Mutating a minibinder against a halobacterial output domain-containing protein

The starting design is a 63-residue minibinder modelled against a halobacterial output domain-containing protein from Halobaculum, possibly just one domain of it.

Target sequence: MNPDPAESVSVSYDPETGEYTGAFDPDVLDASIAVVEATAAIRREEPDRHAPLFEVIDPDALDRICDRSGDDDVHVEFSYLDHRVLVRSGGEISIAPIPSE

Starting design: NPPPYDYEAPYYKNKPRLDLIVDIFGHEVRATLSKKAMKDATFYEDDGERYVEFNGVIFKILN

A model of the two together, with the target as the first chain:
Amino acid sequence: MNPDPAESVSVSYDPETGEYTGAFDPDVLDASIAVVEATAAIRREEPDRHAPLFEVIDPDALDRICDRSGDDDVHVEFSYLDHRVLVRSGGEISIAPIPSE
Amino acid sequence: NPPPYDYEAPYYKNKPRLDLIVDIFGHEVRATLSKKAMKDATFYEDDGERYVEFNGVIFKILN
Repeated sequence: MNPDPAESVSVSYDPETGEYTGAFDPDVLDASIAVVEATAAIRREEPDRHAPLFEVIDPDALDRICDRSGDDDVHVEFSYLDHRVLVRSGGEISIAPIPSE
Repeated sequence: NPPPYDYEAPYYKNKPRLDLIVDIFGHEVRATLSKKAMKDATFYEDDGERYVEFNGVIFKILN
């Protein structure tokens, strides 16, 4: 079975806050891939926001930090596509826009 | 040779979570570790720089 990563990440969007919430199974999908999929809508709707993930965080390091950690043992936070991305080791991703002046 | 000892451990060990600013291969990242994760981490100093190793990844500590 080769599941499509887009089918392995559940993404919710709140138009009131502009926030995305992603969920993935860490036993099935690497955290870096889940982040790419959870941020896909931003890349589609924001033409100037197309930087690859590796320009802001080492994907292998992100995967290893989150791997085999307990559900809430590790949080990793970084800026990507003008959003604050928070990854929890249990498979939760929070994506919030960084306010512009 | 034994590994370098954790000379900064007293500042970390009584916190409910540890917030670090780390450099991962040239990328600045904020990482937060639970108390349980801190027990699995190795903190050390090498050549005047502070590091943490967790899950096979070594992070240079910036704060």

The binder lays its second strand alongside a target strand, with R30, T32 and S34 making backbone hydrogen bonds to the target's E77, H75 and D73. Binder V29, F54, V57 and F59 cover the target's nonpolar I57, V74, A61 and I65, while binder R17 and K36 form salt bridges with target D72 and D73. All structures and binding outcomes here are computed, not measured.

Each variant is built on the best design so far and compared with it. Mutated positions always belong to the binder.

1. Do T to S at position 32 and S to T at position 34 push predicted affinity up or down? Result: Neither direction, it seems. S32 stops packing against target H75 and T34 loses a hydrogen bond to D73, but both keep their backbone pairing, which probably matters more. The starting design stays.

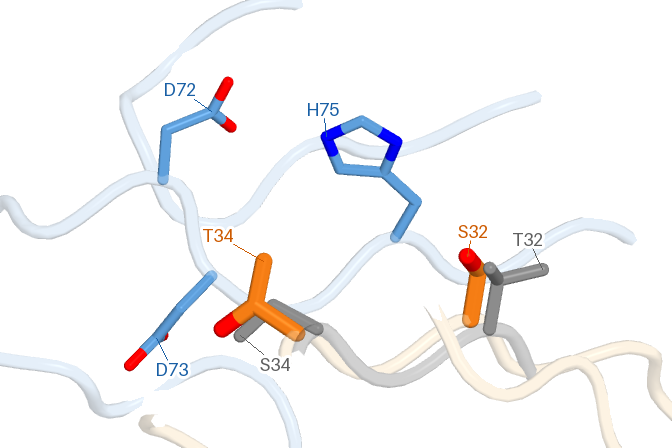
T to S at position 32 and S to T at position 34 near target D72, D73 and H75, with old side chains gray, new ones orange and target residues blue. Each close-up shows one of several predicted models, with close polar atoms joined by dashes; a bond that most other predictions lack is treated as absent in the text.

2. Do R to M at position 17, R to H at position 30 and A to R at position 31 make a weaker predicted binder? Result: Yes, far weaker, and the variant is dropped. It has no reliable modelled placement, so new contacts cannot be read. A long, charged arginine replacing the alanine that grazed target H75 might disrupt the strand pairing, but no single mutation can be blamed.

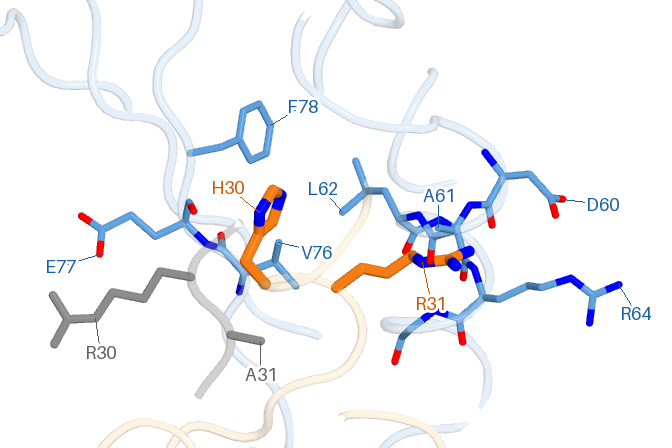
R to H at position 30 and A to R at position 31, laid onto the earlier pose, with target residues including I65, V76 and E77.

3. Say whether N to V at position 55 and F to W at position 59 hurt or help predicted binding. Result: Neither, so they are not kept. Loop residue N55 hydrogen bonds to the backbone of target R64 and D67, whereas V55 packs against I65 and R68, perhaps an even trade. W59 covers target I65 as the smaller ring did.

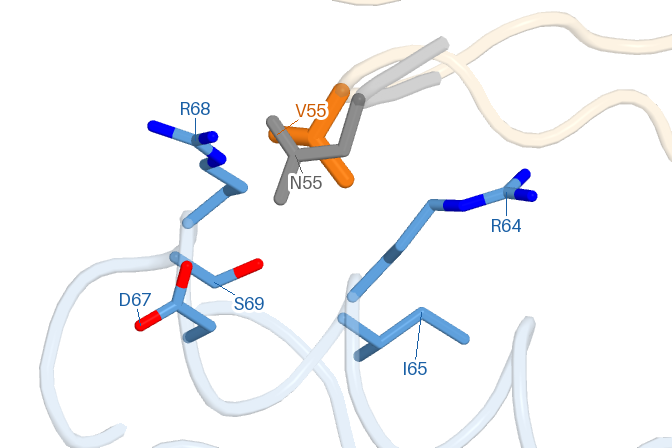
N to V at position 55, with target R64, I65, D67 and R68.

4. Is affinity expected to rise or fall with F to L at position 25 and R to D at position 30? Result: It holds about level, and the starting design stays. L25 still rests against target D58. D30 brings a negative charge near target E77, normally unfavorable, but the surviving backbone bond to E77 may explain the tolerance.

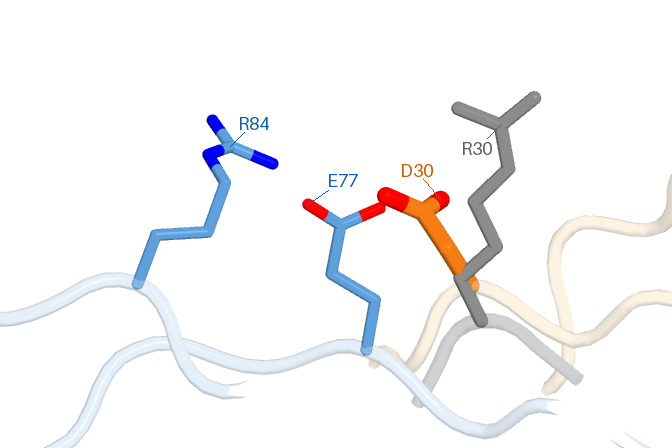
R to D at position 30, with target E77 and R84.

5. Do Y to F at position 7 and A to V at position 31 weaken predicted binding? Result: No, they strengthen it, and this becomes the best design so far. Position 7 makes no steady target contact either way, and V31, like the alanine, only brushes target H75. Elsewhere, binder R17 releases D72, while binder D40 gains a salt bridge with target R68 and binder F54 packs against that arginine. Valine suits strands and may steady this one, though the two mutations are not tested apart.

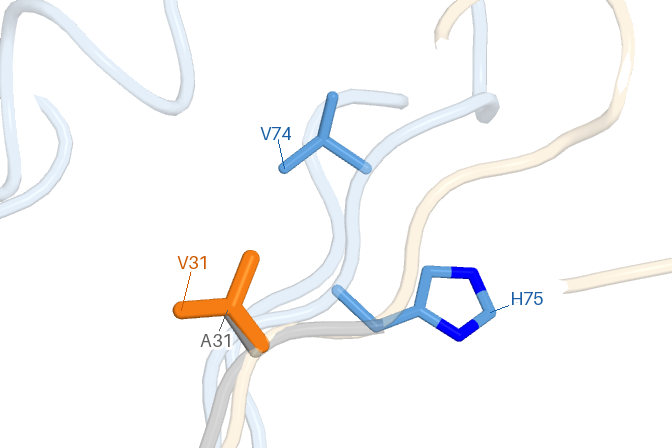
A to V at position 31, with target V74 and H75.

6. Say whether V to K at position 29 and G to E at position 56 hurt or help modelled binding. Result: They hurt greatly and are discarded. K29 still meets target I57 and adds contacts with F78 and the V56 backbone, while E56 turns a glancing contact with R64 into a salt bridge. However, binder D40 and F54 both lose target R68. Placing a charge among nonpolar side chains, or losing a flexible loop glycine, may cost more than the new bonds repay.

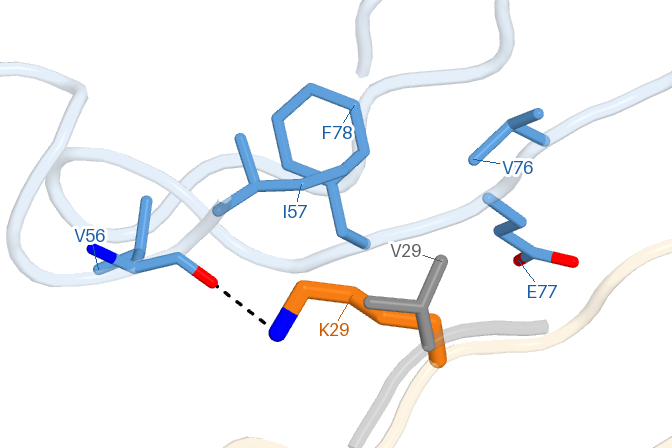
V to K at position 29, with target V56, I57 and F78.

7. Which way do F to Q at position 25 and M to I at position 38 move predicted affinity? Result: Up, and both are carried forward. F25 lay against target D58 and A61; Q25 gives up A61 but hydrogen bonds to D58. An amide plausibly suits that carboxylate better than a nonpolar ring does. Position 38 has no steady target contact before or after, though it could contribute through the fold.

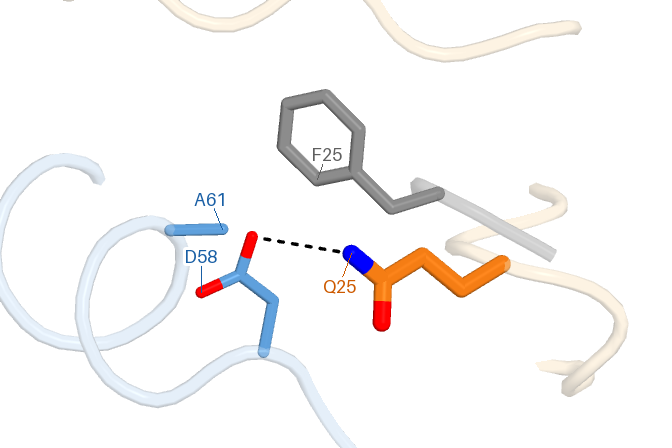
F to Q at position 25, with target D58 and A61.

8. Is the binder predicted to be weaker with A to E at position 37 and F to N at position 54? Result: Yes, much weaker, so both are rejected. No dependable pose emerges. A37 sat against target D73, where glutamate could be repelled, and F54 covered target I65, R68 and V74, a patch that a small polar side chain would probably fill poorly.

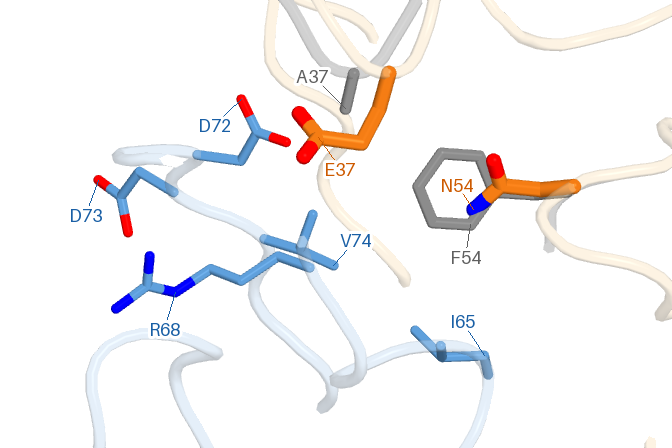
A to E at position 37 and F to N at position 54, with target I65, R68, D73 and V74.

9. Do A to L at position 37, F to N at position 54 and N to V at position 55 hurt or help predicted binding? Result: They hurt badly, and none is kept. L37 spreads onto target R68 and V74, and V55 trades a hydrogen bond to R64 for packing against R68. N54 loses I65 and V74 and scarcely reaches R68, and the binder's salt bridges to D71 and R68 disappear. Since V55 was tolerated in variant 3, suspicion falls on the other two.

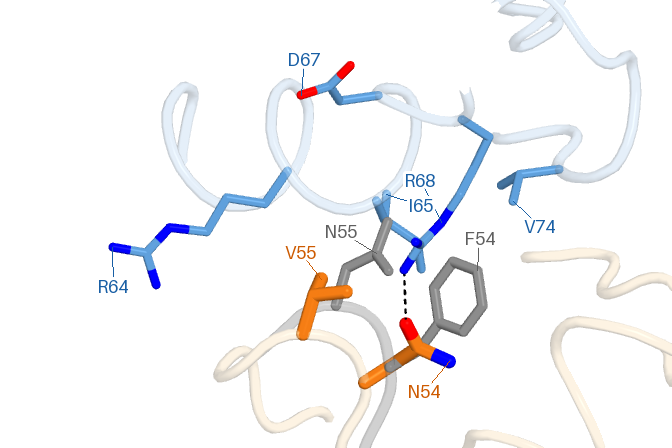
N to V at position 55 and F to N at position 54, with target R64, I65, R68 and V74.

10. Do R to S at position 17 and V to I at position 52 send computed affinity up or down? Result: Neither, and variant 7 remains the best design so far. Both positions lack steady target contacts before and after. R17 has already let go of target D72, so shortening it seems to cost little.

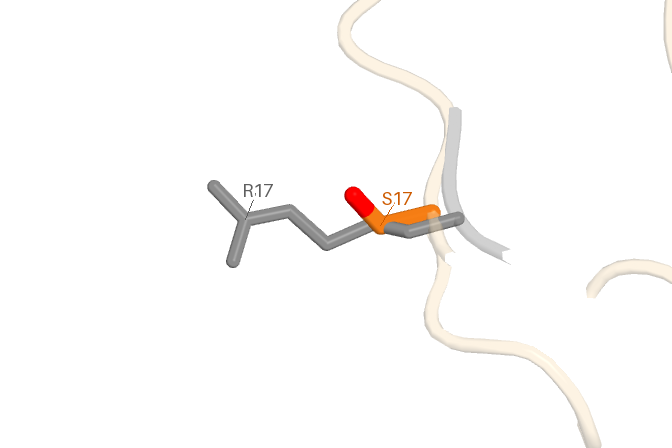
R to S at position 17, with no target residue close enough to draw.

11. Do V to Q at position 31 and A to I at position 37 give a weaker modelled binder? Result: Yes, by a wide margin, and they are dropped. Q31, like the valine, only skims the target. I37 adds target V74 to its contact with D73, but binder K36 loses D71, and binder D40 and F54 lose R68. Extra bulk at position 37 may displace these neighbors, though the polar Q31 could share the blame.

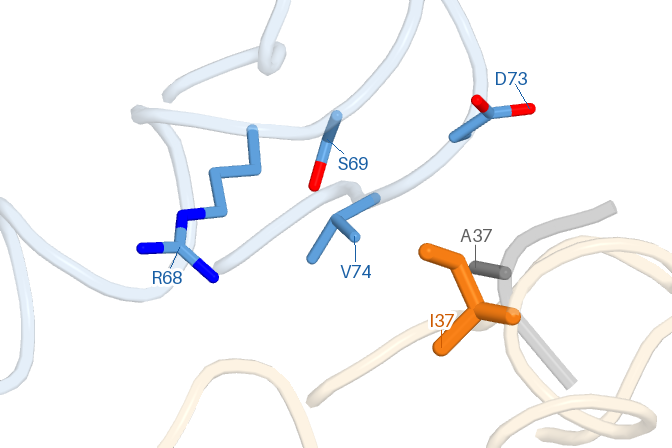
A to I at position 37, with target R68, D73 and V74.

12. Say whether T to N at position 32 and A to N at position 37 hurt or help expected binding. Result: They hurt and are not retained. N32 keeps the backbone bond to target H75 and adds packing there, while N37 replaces packing on D73 with a hydrogen bond to its backbone. Binder D40 and F54 again lose target R68, which may outweigh those gains.

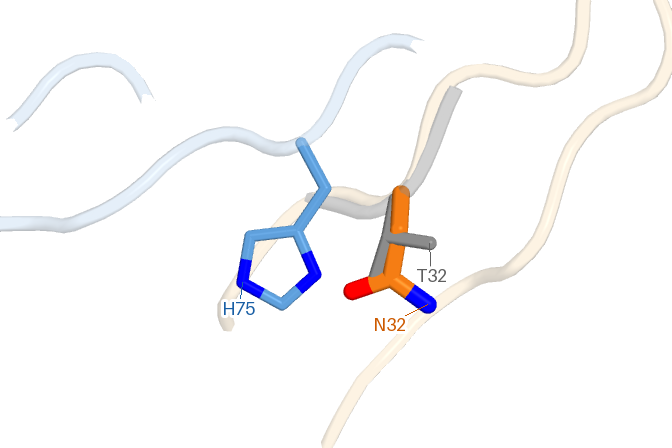
T to N at position 32, with target H75.

13. Does predicted affinity go up or down with P to S at position 10, E to I at position 45 and V to I at position 52? Result: Up, making this the best design so far. None of these positions touches the target steadily, before or after. Binder A37 gains a backbone hydrogen bond to target D73 and binder V57 loses A61, but both also happened in variant 10 without benefit. The contacts do not explain the improvement.

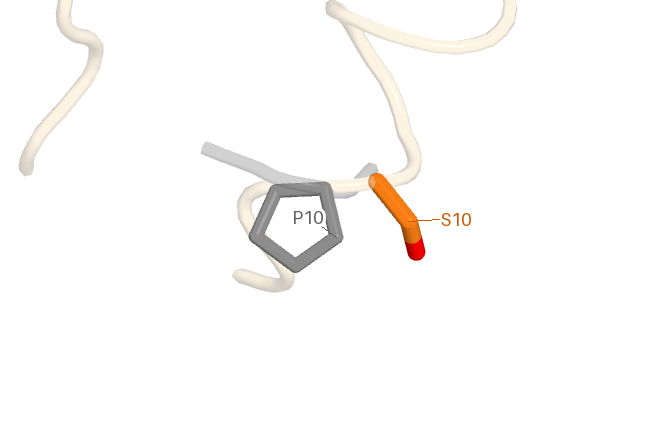
P to S at position 10, with no target residue near enough to draw.

14. Do H to N at position 27 and A to T at position 37 weaken the predicted interaction? Result: Yes, and both are discarded. H27 bonded to the target's E55 backbone and packed against V56; N27 makes only a hydrogen bond to the V56 backbone. T37 hydrogen bonds to D73 and reaches V74, but binder F54 loses R68. Either the missing histidine ring or crowding at position 37 could be responsible.

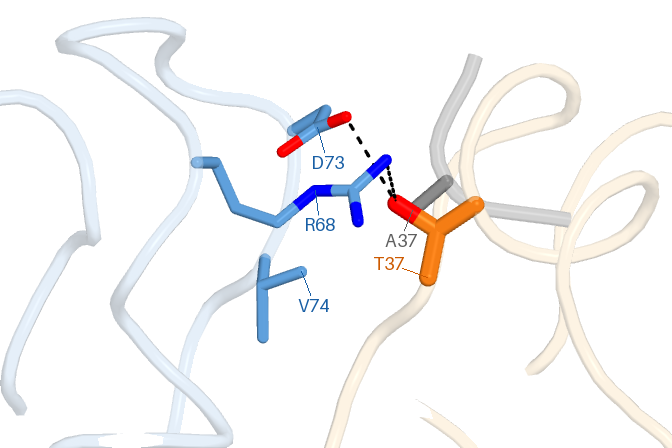
A to T at position 37, with target R68, D73 and V74.

15. Do K to E at position 39, T to I at position 42 and D to E at position 46 hurt or help computed binding? Result: Neither, so variant 13 stays. These positions make no steady target contact with either set of side chains, which may be why even a charge reversal is tolerated.

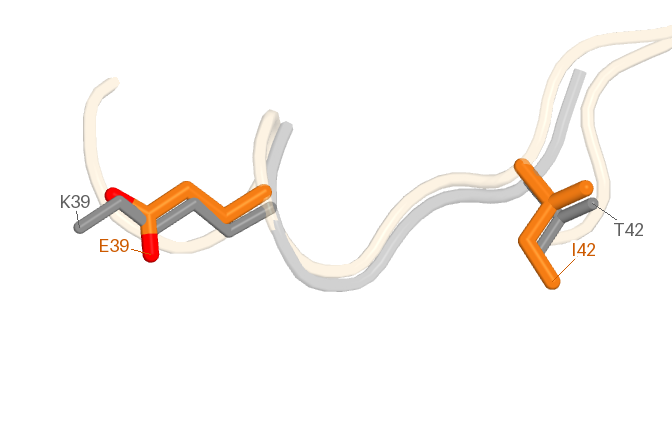
K to E at position 39 and T to I at position 42, with no target residue within drawing range.

16. Do P to D at position 16, Q to K at position 25 and D to E at position 46 raise or lower predicted affinity? Result: Neither, it seems, and they are not adopted. Positions 16 and 46 still make no steady contact. K25 leaves target D58 and only grazes E55, while binder F7 picks up D58 and A61, possibly compensating. Glutamine at position 25 therefore appears replaceable.

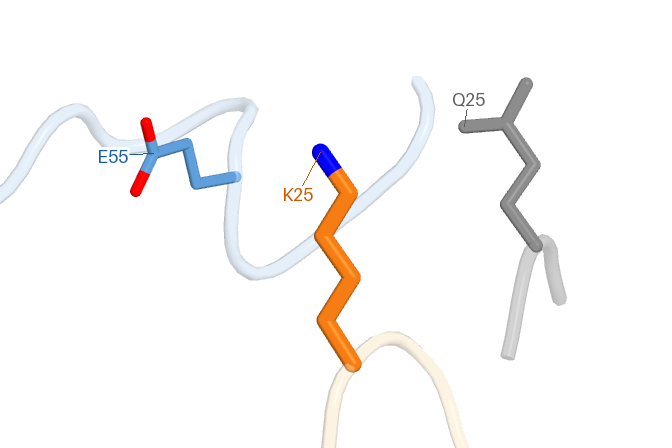
Q to K at position 25, with the old binder laid onto the new pose and target E55 shown.

17. Is a weaker binder predicted from V to L at position 29 and A to Y at position 37? Result: Yes, and the variant is set aside. L29 extends from target I57 to V76 and F78. Y37 reaches beyond D73 to I65, R68 and V74 and hydrogen bonds to the I65 backbone, but binder F54 loses I65 and V74. The tyrosine seems to compete with F54 for the same surface.

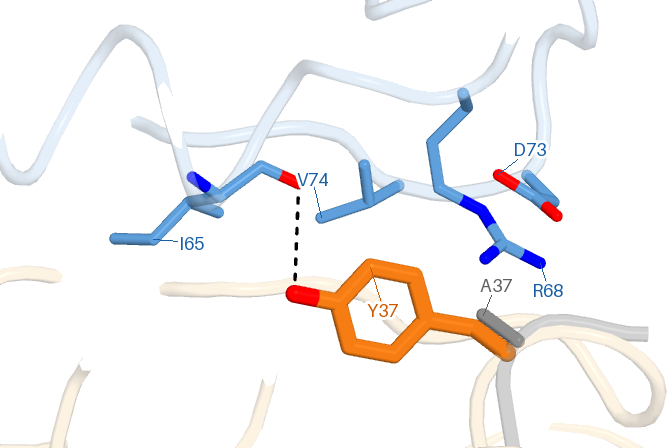
A to Y at position 37, with target I65, R68, D73 and V74.

The best design overall is variant 13, which carries the mutations of variants 5, 7 and 13. It has a confidently modelled interface and is predicted to bind far better than the starting design.

Final design: NPPPYDFEASYYKNKPRLDLIVDIQGHEVRVTLSKKAIKDATFYIDDGERYIEFNGVIFKILN

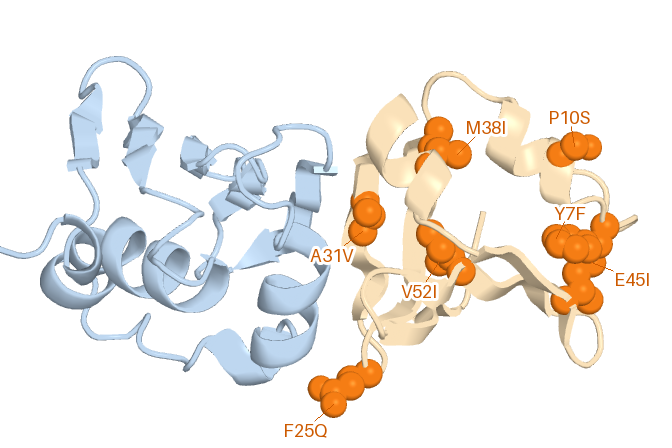
The final complex, with the target pale blue, the binder pale orange and side chains that differ from the start as orange spheres.

The predictions favor a binder whose backbone at positions 30, 32 and 34 pairs with target E77, H75 and D73, with some freedom in those side chains. Beside this strand they favor nonpolar cover: I24 and V29 on target I57, L33 on V74, an aromatic ring at 59 on I65, and F54 across I65, R68 and V74. Polar contacts complete the interface, with H27 bonding to the target's E55 backbone, K36 pairing with D71, and D40 with R68. Glutamine at 25 beside target D58 and valine at 31 each arrive in an improved variant, though neither is tested alone.

The predictions also favor keeping alanine at position 37, since every larger residue tried there appears in a poorer variant, always alongside another mutation. With the same caveat, they argue against lysine at 29, long polar side chains at 31 and asparagine at 54. New contacts seem a poor bargain when they pull F54 off its patch or break the pairing of D40 with target R68.